Antibody design against a GspE N-terminal domain

The target is a Desulfuromonas sp. protein containing the N-terminal domain of the type II secretion protein GspE. The site combines short helical stretches with two loops, and offers acidic, aromatic and hydroxyl side chains alongside exposed backbone.

Target sequence: MECSRQCLRFGELALKMGYITPEQLSTALARQEQDNRSNHHRVLGLILYDEGWMTTTQIEQVLKGVFLLPEADVSVR

Starting antibody Fv: VH: EVQLVESGGGLVQPGGSLRLSCAASGFTFSDYIMSWVRQAPGKGPEWVANIHEHGDLTHYVDSVKGRFTISRDNAKNSLYLQMNSLRAEDTAVYYCARTEIRSNSFAYWGQGTLVTVSS VL: DIQMTQSPSSLSASVGDRVTVTCRASEFINSFLNWYQQKPGKAPKVLIYAASKLQSGVPSRFSGSGSGTDFTLTISSLQPEDFATYYCQQAHSRPWTFGQGTKLEIK

Backbone model:
């Protein structure tokens, strides 16, 4: 229903990599919530693709970054 | 140099069909969402349809849903618009346009091809 | 559908003038707005994307501002080649809609 922690990490990294703007991220999250209320569930990346805001290549790069960035930014000293 | 060249326009009767083509060059065609945008005489542009990079997702303006089909052949660097059940209000210059990632702006347009629907 | 209303519908100005064209969206569209110039017999040419970002190759006398529902295209010093019709286009929600245009005429 809500954007998961990994969904938020995806969104934040997509912003950091310059693939989307803050307004696009907030708009996509709002659309995801609306989809969920209508039983048309889509992950954030698919919404961003559908809207023409990210390509599949960009989505893959962000996914690789989320996978390769360990929880270490939070847990490692 | 980015080039988009439309063809296939012409005069057709109401209820008829027409197939537009757009030949693309000067860029990696398969990296871009492509659109058809039309402009009726004396009017502003109207976005008609788009197709995503891999051909997996299409969108249409409501007035053409069920009548028009956008398609692409990435091996031939070509975009198509199959137009069926044509109406007088479909009369316009039809442009092939490259849709820019993120902004959904149309930075590159062809010269346009005229479609006239008249009895 | 989001309606885009431009004003004025036409405008006369002299070379060297500062010119302002406005565009209003029927709904909140953030900064998802693009501006185009069109000369007779030619396809539109993008000037500004994302409300305020200048397209590559477009002279710096063109600028865009605004967010939400009210947007402005400004030409800081009008040149003879700027005689054209200008369109705004929203990219917030499909269908992507254009305004009816503002025709800029030189006095």
């Amino acid at each position: 229903m809500e954007c998961s922690r990994q969904c938020l990490r995806f969104g934040e990294l997509a912003l950091k990599m310059g693939y989307i703007t803050p307004e696009q991220l907030s708009t996509a999250l709002a659309r995801q919530e609306q989809d969920n209320r209508s039983n048309h569930h889509r992950v954030l990346g698919l919404i961003l693709y559908d809207e023409g805001w990210m390509t599949t290549t960009q989505i893959e790069q962000v996914l690789k970054g989320v996978f390769l960035l360990p929880e270490a930014d939070v847990s490692v000293r | 140099e980015v080039q988009l060249v439309e063809s296939g326009g012409g005069l057709v009767q109401p209820g008829g069909s027409l197939r537009l083509s757009c030949a693309a060059s000067g860029f990696t065609f398969s990296d871009y969402i492509m659109s058809w945008v039309r402009q009726a005489p004396g009017k502003g542009p109207e976005w008609v349809a788009n197709i995503h990079e891999h051909g997996d997702l299409t969108h249409y303006v409501d007035s053409v849903k069920g009548r028009f089909t956008i398609s692409r052949d990435n091996a031939k660097n070509s975009l198509y618009l199959q137009m069926n059940s044509l109406r007088a209000e479909d009369t316009a210059v039809y442009y092939c346009a490259r849709t820019e990632i993120r902004s959904n702006s149309f930075a590159y347009w062809g010269q346009g091809t005229l479609v006239t629907v008249s009895s | 559908d989001i309606q885009m209303t431009q004003s004025p519908s036409s405008l006369s100005a002299s070379v060297g003038d500062r010119v302002t064209v406005t565009c209003r969206a029927s709904e909140f569209i953030n900064s998802f707005l693009n501006w185009y110039q069109q000369k007779p017999g030619k396809a539109p040419k993008v000037l500004i994307y994302a409300a305020s970002k200048l397209q590559s190759g477009v002279p710096s006398r063109f600028s865009g501002s605004g967010s939400g529902t009210d947007f402005t295209l400004t030409i800081s010093s009008l040149q003879p080649e700027d005689f054209a019709t200008y369109y705004c286009q929203q990219a917030h929600s499909r269908p992507w809609t254009f305004g009816q245009g503002t025709k800029l005429e030189i006095k």

All structures and outcomes here are computed predictions, and none comes from an assay. Antibody residues carry H: for heavy chain or L: for light chain, while unprefixed residues belong to the target. Numbering is sequential along each chain.

At the start, CDR-H2 lies against Tyr49, Asp50 and Thr56, and CDR-H3 spans the loops Gly18–Thr21 and Gly52–Thr55. CDR-L1 covers Glu23, Gln24, Thr27 and Trp53, while CDR-L3 reaches Arg31, Asp50 and Glu51. Each trial is built on, and compared with, the best design so far.

1. Swapping H:isoleucine 101 to proline in CDR-H3 is predicted to destabilize the complex. Isoleucine rests against Trp53, Met54 and Thr55, but the proline variant cannot be placed reliably. Proline's ring may restrict the loop unfavorably, though no contacts are available to confirm that.

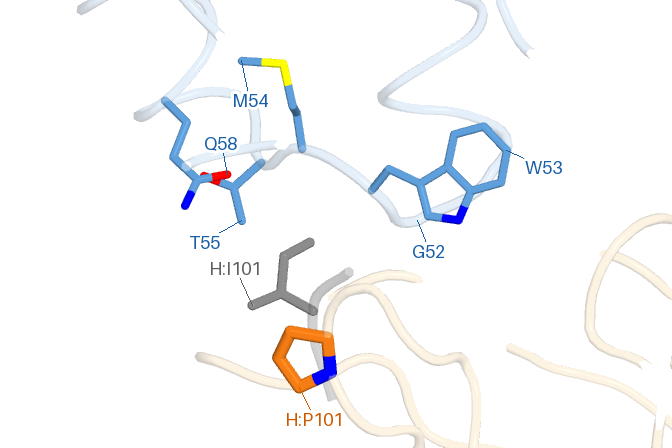
H:isoleucine 101 to proline near Trp53, Met54 and Thr55, with the old side chain gray, the new one orange and target residues blue. Here and below, any dashes link polar atoms that lie close in one sampled model; only those that persist from model to model count as bonds in the text.

2. Together, H:isoleucine 101 to serine, L:histidine 92 to tyrosine and L:serine 93 to asparagine are predicted to be harmless, and the starting design stays. Serine keeps only the Trp53 contact. In CDR-L3, tyrosine adds packing against Thr27, and both positions still hydrogen-bond to Arg31. Gains and losses may cancel.

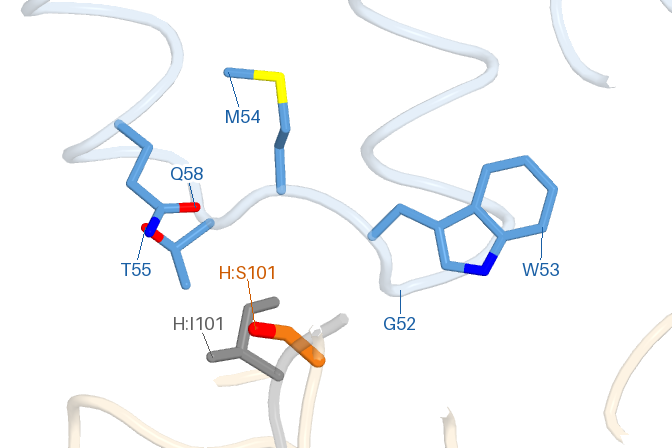
H:isoleucine 101 to serine beside Trp53, Met54 and Thr55.

3. With H:histidine 52 to glutamine, H:glutamate 53 to aspartate and H:isoleucine 101 to serine, the design ranks higher, and all three carry forward. In CDR-H2, glutamine bonds to the backbone of Tyr49 and Met54, where histidine reached Tyr49 and Asp50. Glutamate only grazed the target, whereas the shorter aspartate hydrogen-bonds to both backbone and side chains of Thr56 and Thr57. H:Ser101 touches Trp53 and makes a backbone bond to Gln24. This trial cannot divide the credit.

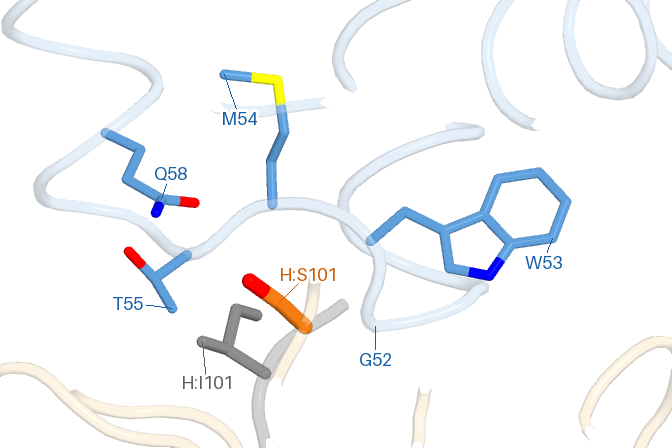
H:isoleucine 101 to serine against the Gly52–Thr55 loop.

4. Changing H:asparagine 104 to threonine in CDR-H3 is expected to help, and it is kept. Asparagine bonds to the Glu51 backbone, while threonine merely brushes Trp53. The contacts do not explain the gain.

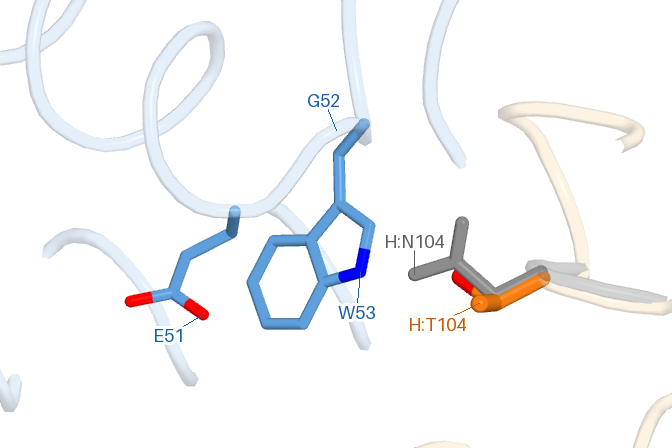
H:asparagine 104 to threonine near Glu51, Gly52 and Trp53.

5. The combination of H:glutamine 52 to methionine, L:alanine 91 to arginine and L:histidine 92 to glutamate is inferior by the score. L:Arg91 gains a bond to the Gly52 backbone, and L:Glu92 forms a salt bridge with Arg31. However, methionine lacks the amide for glutamine's two backbone bonds, and L:Arg94 loses its bridge to Glu51. These losses may outweigh the additions.

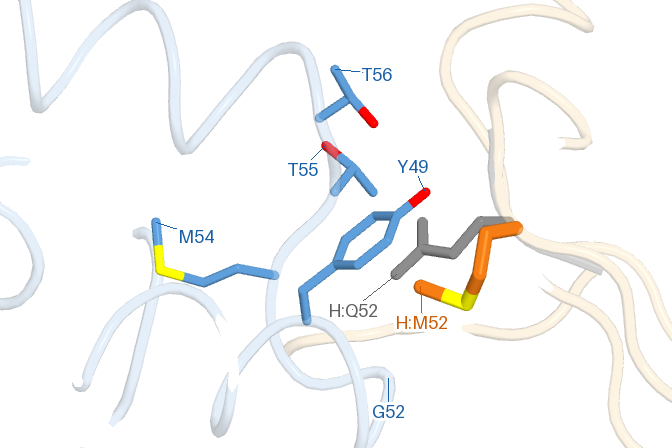
H:glutamine 52 to methionine near Tyr49 and Met54.

6. Swapping H:glutamine 52 to valine, L:asparagine 30 to tyrosine and L:phenylalanine 32 to leucine is predicted to destabilize the complex severely. No dependable binding arrangement emerges. The swaps remove glutamine's backbone bonding, alter a Glu23 contact and take away the ring covering Glu23, Gln24, Thr27 and Trp53, so any could be responsible.

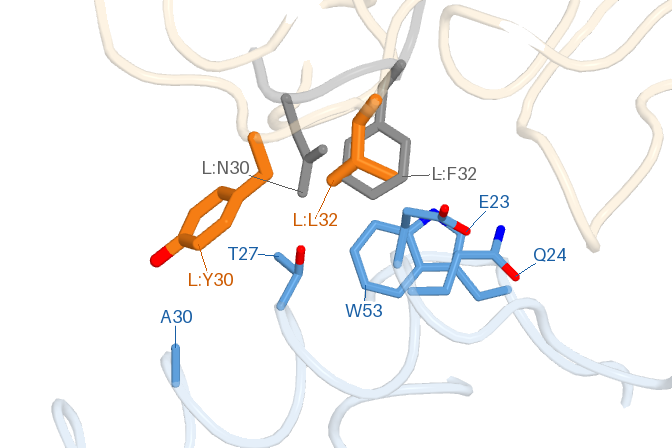
L:phenylalanine 32 to leucine and L:asparagine 30 to tyrosine near Glu23, Gln24, Thr27 and Trp53.

7. Returning H:glutamine 52 to histidine and H:aspartate 53 to glutamate ranks far lower. Histidine misses the Met54 backbone, and glutamate touches Thr55 without bonding to Thr56 or Thr57. A recovered bond from H:His54 to Thr56 apparently cannot compensate. This supports the glutamine and aspartate as a pair, probably because their reach suits this stretch of backbone.

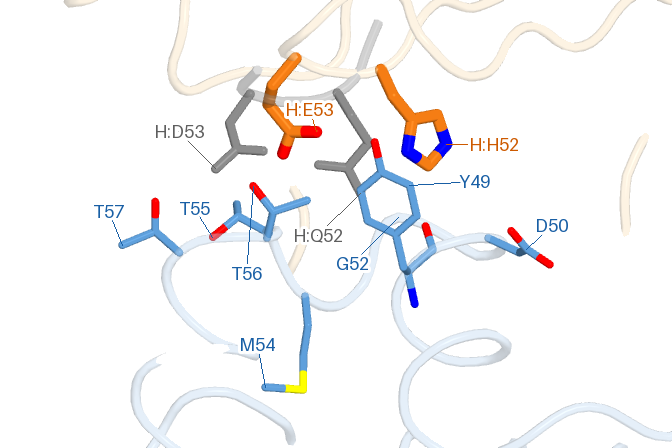
H:aspartate 53 to glutamate and H:glutamine 52 to histidine beside Tyr49 and Met54–Thr57.

8. Combining H:serine 101 to aspartate, H:arginine 102 to proline and L:arginine 94 to lysine is expected to hurt badly. Aspartate trades Trp53 and Gln24 for a bond to Gln58. Proline packs against Ile20 and Thr21 but loses arginine's bond to the Gly18 backbone. Lysine bonds to the backbone of Asp50 and Glu51 without the Glu51 salt bridge. No single loss can be blamed.

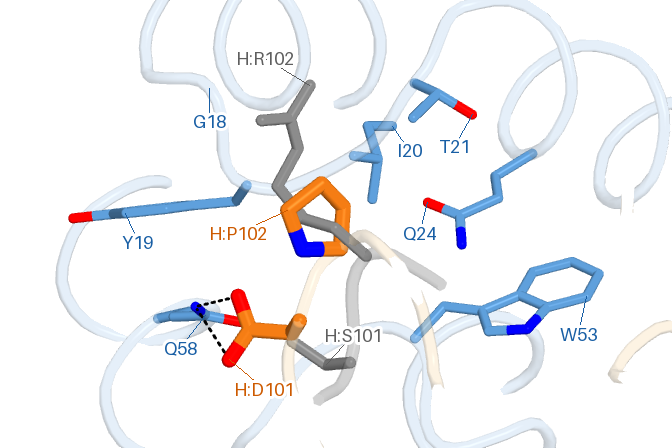
H:arginine 102 to proline and H:serine 101 to aspartate near Gly18–Thr21, Gln24, Trp53 and Gln58.

9. The pair H:leucine 57 to phenylalanine and L:phenylalanine 32 to leucine is predicted to be very harmful. Position H:57 contacts Tyr49 and Asp50 either way, but L:Leu32 keeps only Glu23, letting go of Gln24, Thr27 and Trp53. Losing the broad aromatic face is the likelier cause, though it is not isolated.

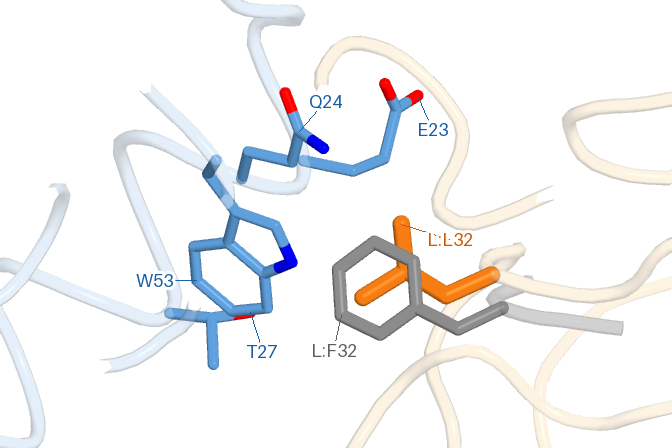
L:phenylalanine 32 to leucine facing Glu23, Gln24, Thr27 and Trp53.

10. Swapping L:histidine 92 to tyrosine and L:tryptophan 96 to tyrosine is predicted to stabilize the complex, and both carry forward. L:Tyr92 gives up histidine's side-chain bond to Arg31, keeps the backbone bond and packs against Thr27. L:Tyr96 offers a hydroxyl to the backbone of Glu51, a residue that tryptophan scarcely reached. Either swap could supply the gain.

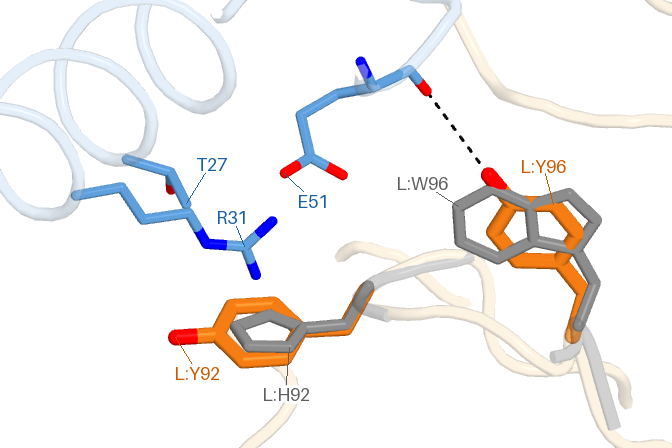
L:histidine 92 to tyrosine and L:tryptophan 96 to tyrosine near Thr27, Arg31 and Glu51.

11. With H:histidine 54 to phenylalanine and H:histidine 59 to tyrosine, the design ranks lower. Phenylalanine largely loses the packing against Thr56, and tyrosine bonds to the backbone of Asp50 rather than its side chain. L:Arg94 also loses both salt bridges, to Asp50 and Glu51, suggesting that the larger rings disturb the fit around the acidic patch.

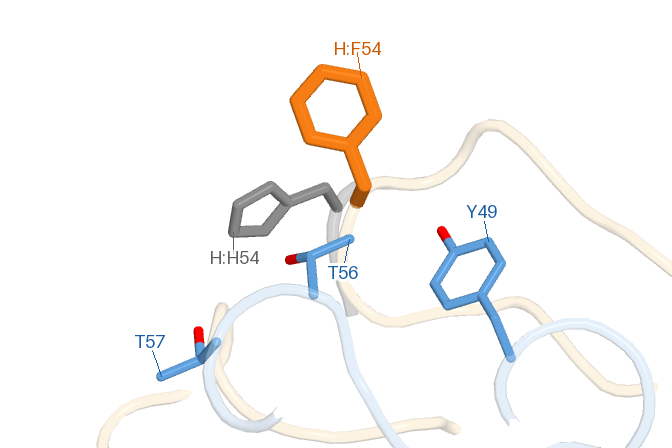
H:histidine 54 to phenylalanine near Tyr49, Thr56 and Thr57.

12. Changing H:aspartate 31 to isoleucine and L:asparagine 30 to phenylalanine is far inferior by the score. In CDR-H1, isoleucine turns a glancing contact with Thr57 into packing. Phenylalanine, however, makes no lasting contact where asparagine touched Glu23 and bonded to Thr27. H:His59 also loses Asp50, and H:Arg102 its Gly18 bond, so the disturbance appears to spread.

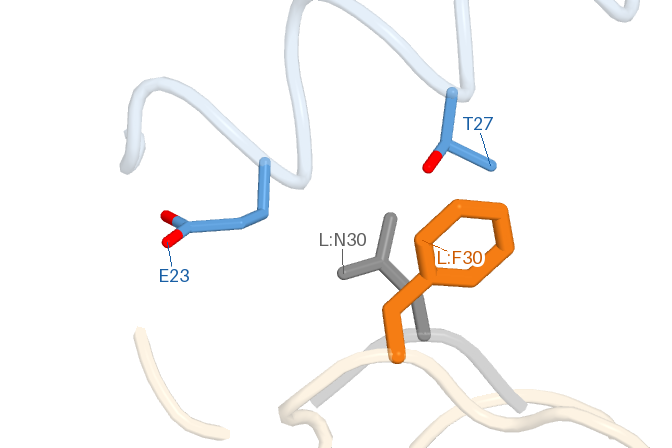
L:asparagine 30 to phenylalanine beside Glu23 and Thr27.

13. Restoring H:serine 101 to isoleucine is expected to hurt. Isoleucine keeps the Gln24 bond and Trp53 contact and adds Thr55, while the packing of H:Arg102 shifts from Gly18 to Thr21. This single swap favors serine in the present background, perhaps because it lets the loop settle better. Extra contact alone is no advantage.

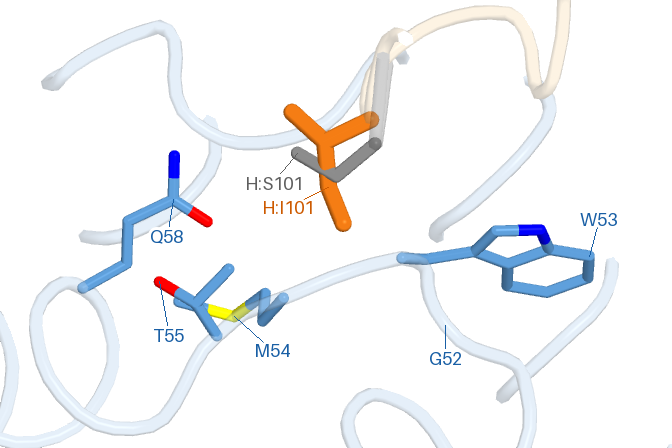
H:serine 101 to isoleucine near Trp53, Met54 and Thr55.

14. On its own, L:arginine 94 to lysine is predicted to be harmless, and arginine stays. Lysine retains the Asp50 backbone bond and the Glu51 salt bridge, though not the bridge to Asp50. Either positive side chain seems adequate, which points toward the CDR-H3 swaps as the problem in trial 8.

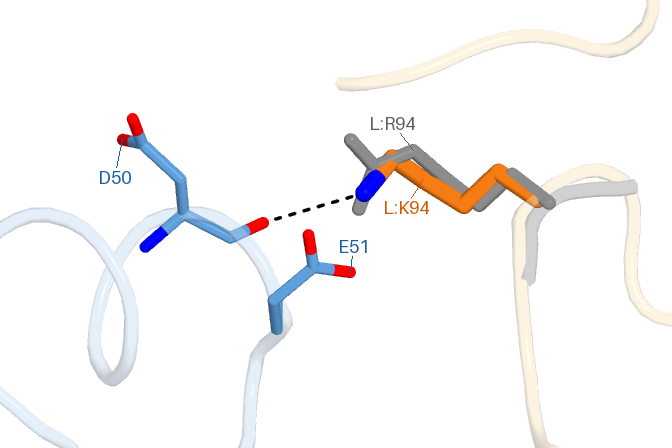
L:arginine 94 to lysine facing Asp50 and Glu51.

15. The set H:serine 101 to aspartate, L:asparagine 30 to histidine and L:tyrosine 96 to arginine ranks much lower. Aspartate keeps serine's contacts and adds Gln58, and arginine adds a salt bridge to Glu51. Histidine loses the Thr27 bond and hardly reaches Glu23. That loss, or the cost of burying new charges, may explain the result.

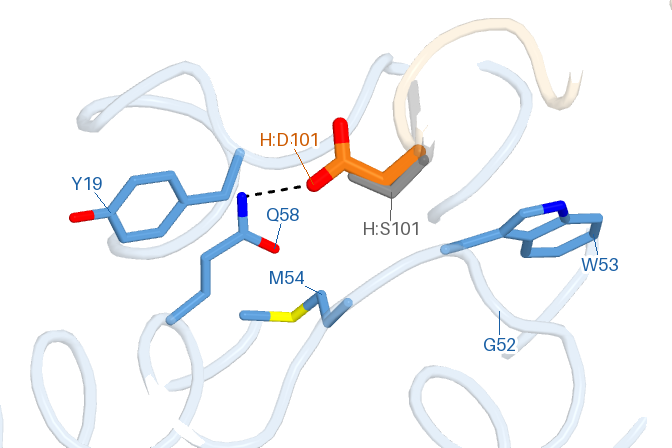
H:serine 101 to aspartate near Trp53 and Gln58.

16. Swapping H:glutamine 52 to tyrosine and L:serine 93 to glutamate is predicted to be strongly harmful. Position L:93 remains marginal to Arg31. Tyrosine bonds to the backbone of Tyr49, Asp50 and Gly52 but not Met54, while H:Ile33, H:Leu57 and H:His59 each lose a contact. The bulky ring may push its neighbors off the target.

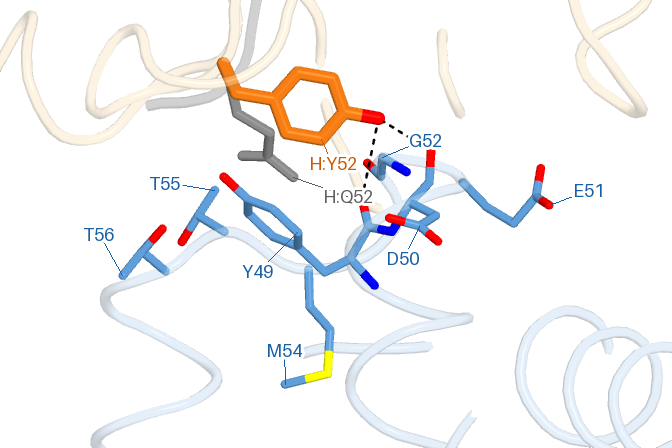
H:glutamine 52 to tyrosine among Tyr49, Asp50, Gly52 and Met54.

17. Together, H:aspartate 31 to leucine, H:arginine 102 to lysine and L:phenylalanine 32 to leucine are inferior by the score. H:Leu31 packs against Thr57. Lysine keeps the Gly18 backbone bond but only packs against Ile20, whose backbone arginine also bonded. L:Leu32 again loses Gln24 and Thr27, a plausible but unisolated cause.

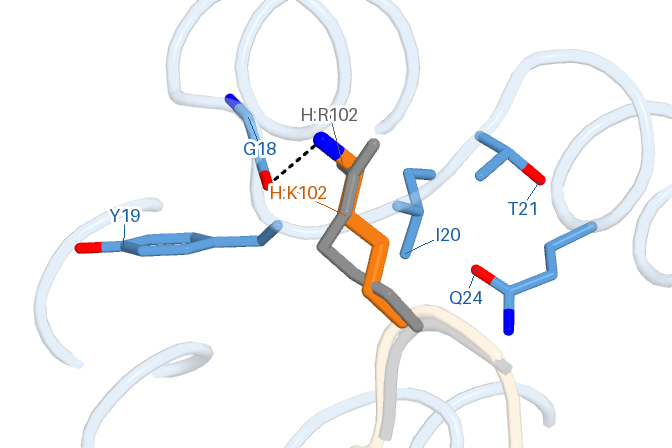
H:arginine 102 to lysine beside Gly18–Thr21 and Gln24.

The overall best is the design from trial 10, which ranks far higher than the start and has a confidently modelled interface. It carries the new residues H:Gln52, H:Asp53, H:Ser101, H:Thr104, L:Tyr92 and L:Tyr96.

Final sequences: VH: EVQLVESGGGLVQPGGSLRLSCAASGFTFSDYIMSWVRQAPGKGPEWVANIQDHGDLTHYVDSVKGRFTISRDNAKNSLYLQMNSLRAEDTAVYYCARTESRSTSFAYWGQGTLVTVSS VL: DIQMTQSPSSLSASVGDRVTVTCRASEFINSFLNWYQQKPGKAPKVLIYAASKLQSGVPSRFSGSGSGTDFTLTISSLQPEDFATYYCQQAYSRPYTFGQGTKLEIK

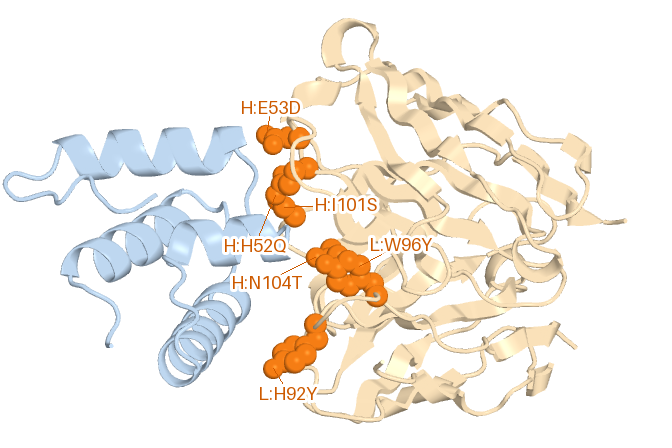
The whole final complex, with the target pale blue, the antibody pale orange and the changed side chains as orange spheres.

The predictions favor polar side chains of the right length against this target's exposed backbone. The clearest case is the pair of H:Gln52, bonding to Tyr49 and Met54, and H:Asp53, bonding to Thr56 and Thr57. In CDR-H3, they favor a small serine at H:101 beside Trp53 and threonine at H:104, with H:Arg102 retained against Gly18 and Ile20.

The acidic Asp50–Glu51 patch is well served by arginine or lysine at L:94, supported by H:His59 and L:Tyr96. The Glu23–Arg31 helix appears to prefer aromatic packing from L:Phe32 and L:Tyr92, plus a compact hydrogen-bonding asparagine at L:30.

The predictions disfavor proline at H:101 and, on evidence from combined swaps only, aspartate at H:101, hydrophobic or aromatic residues at H:52, rings at L:30 and leucine at L:32. Added salt bridges do not rescue designs that lose contacts elsewhere.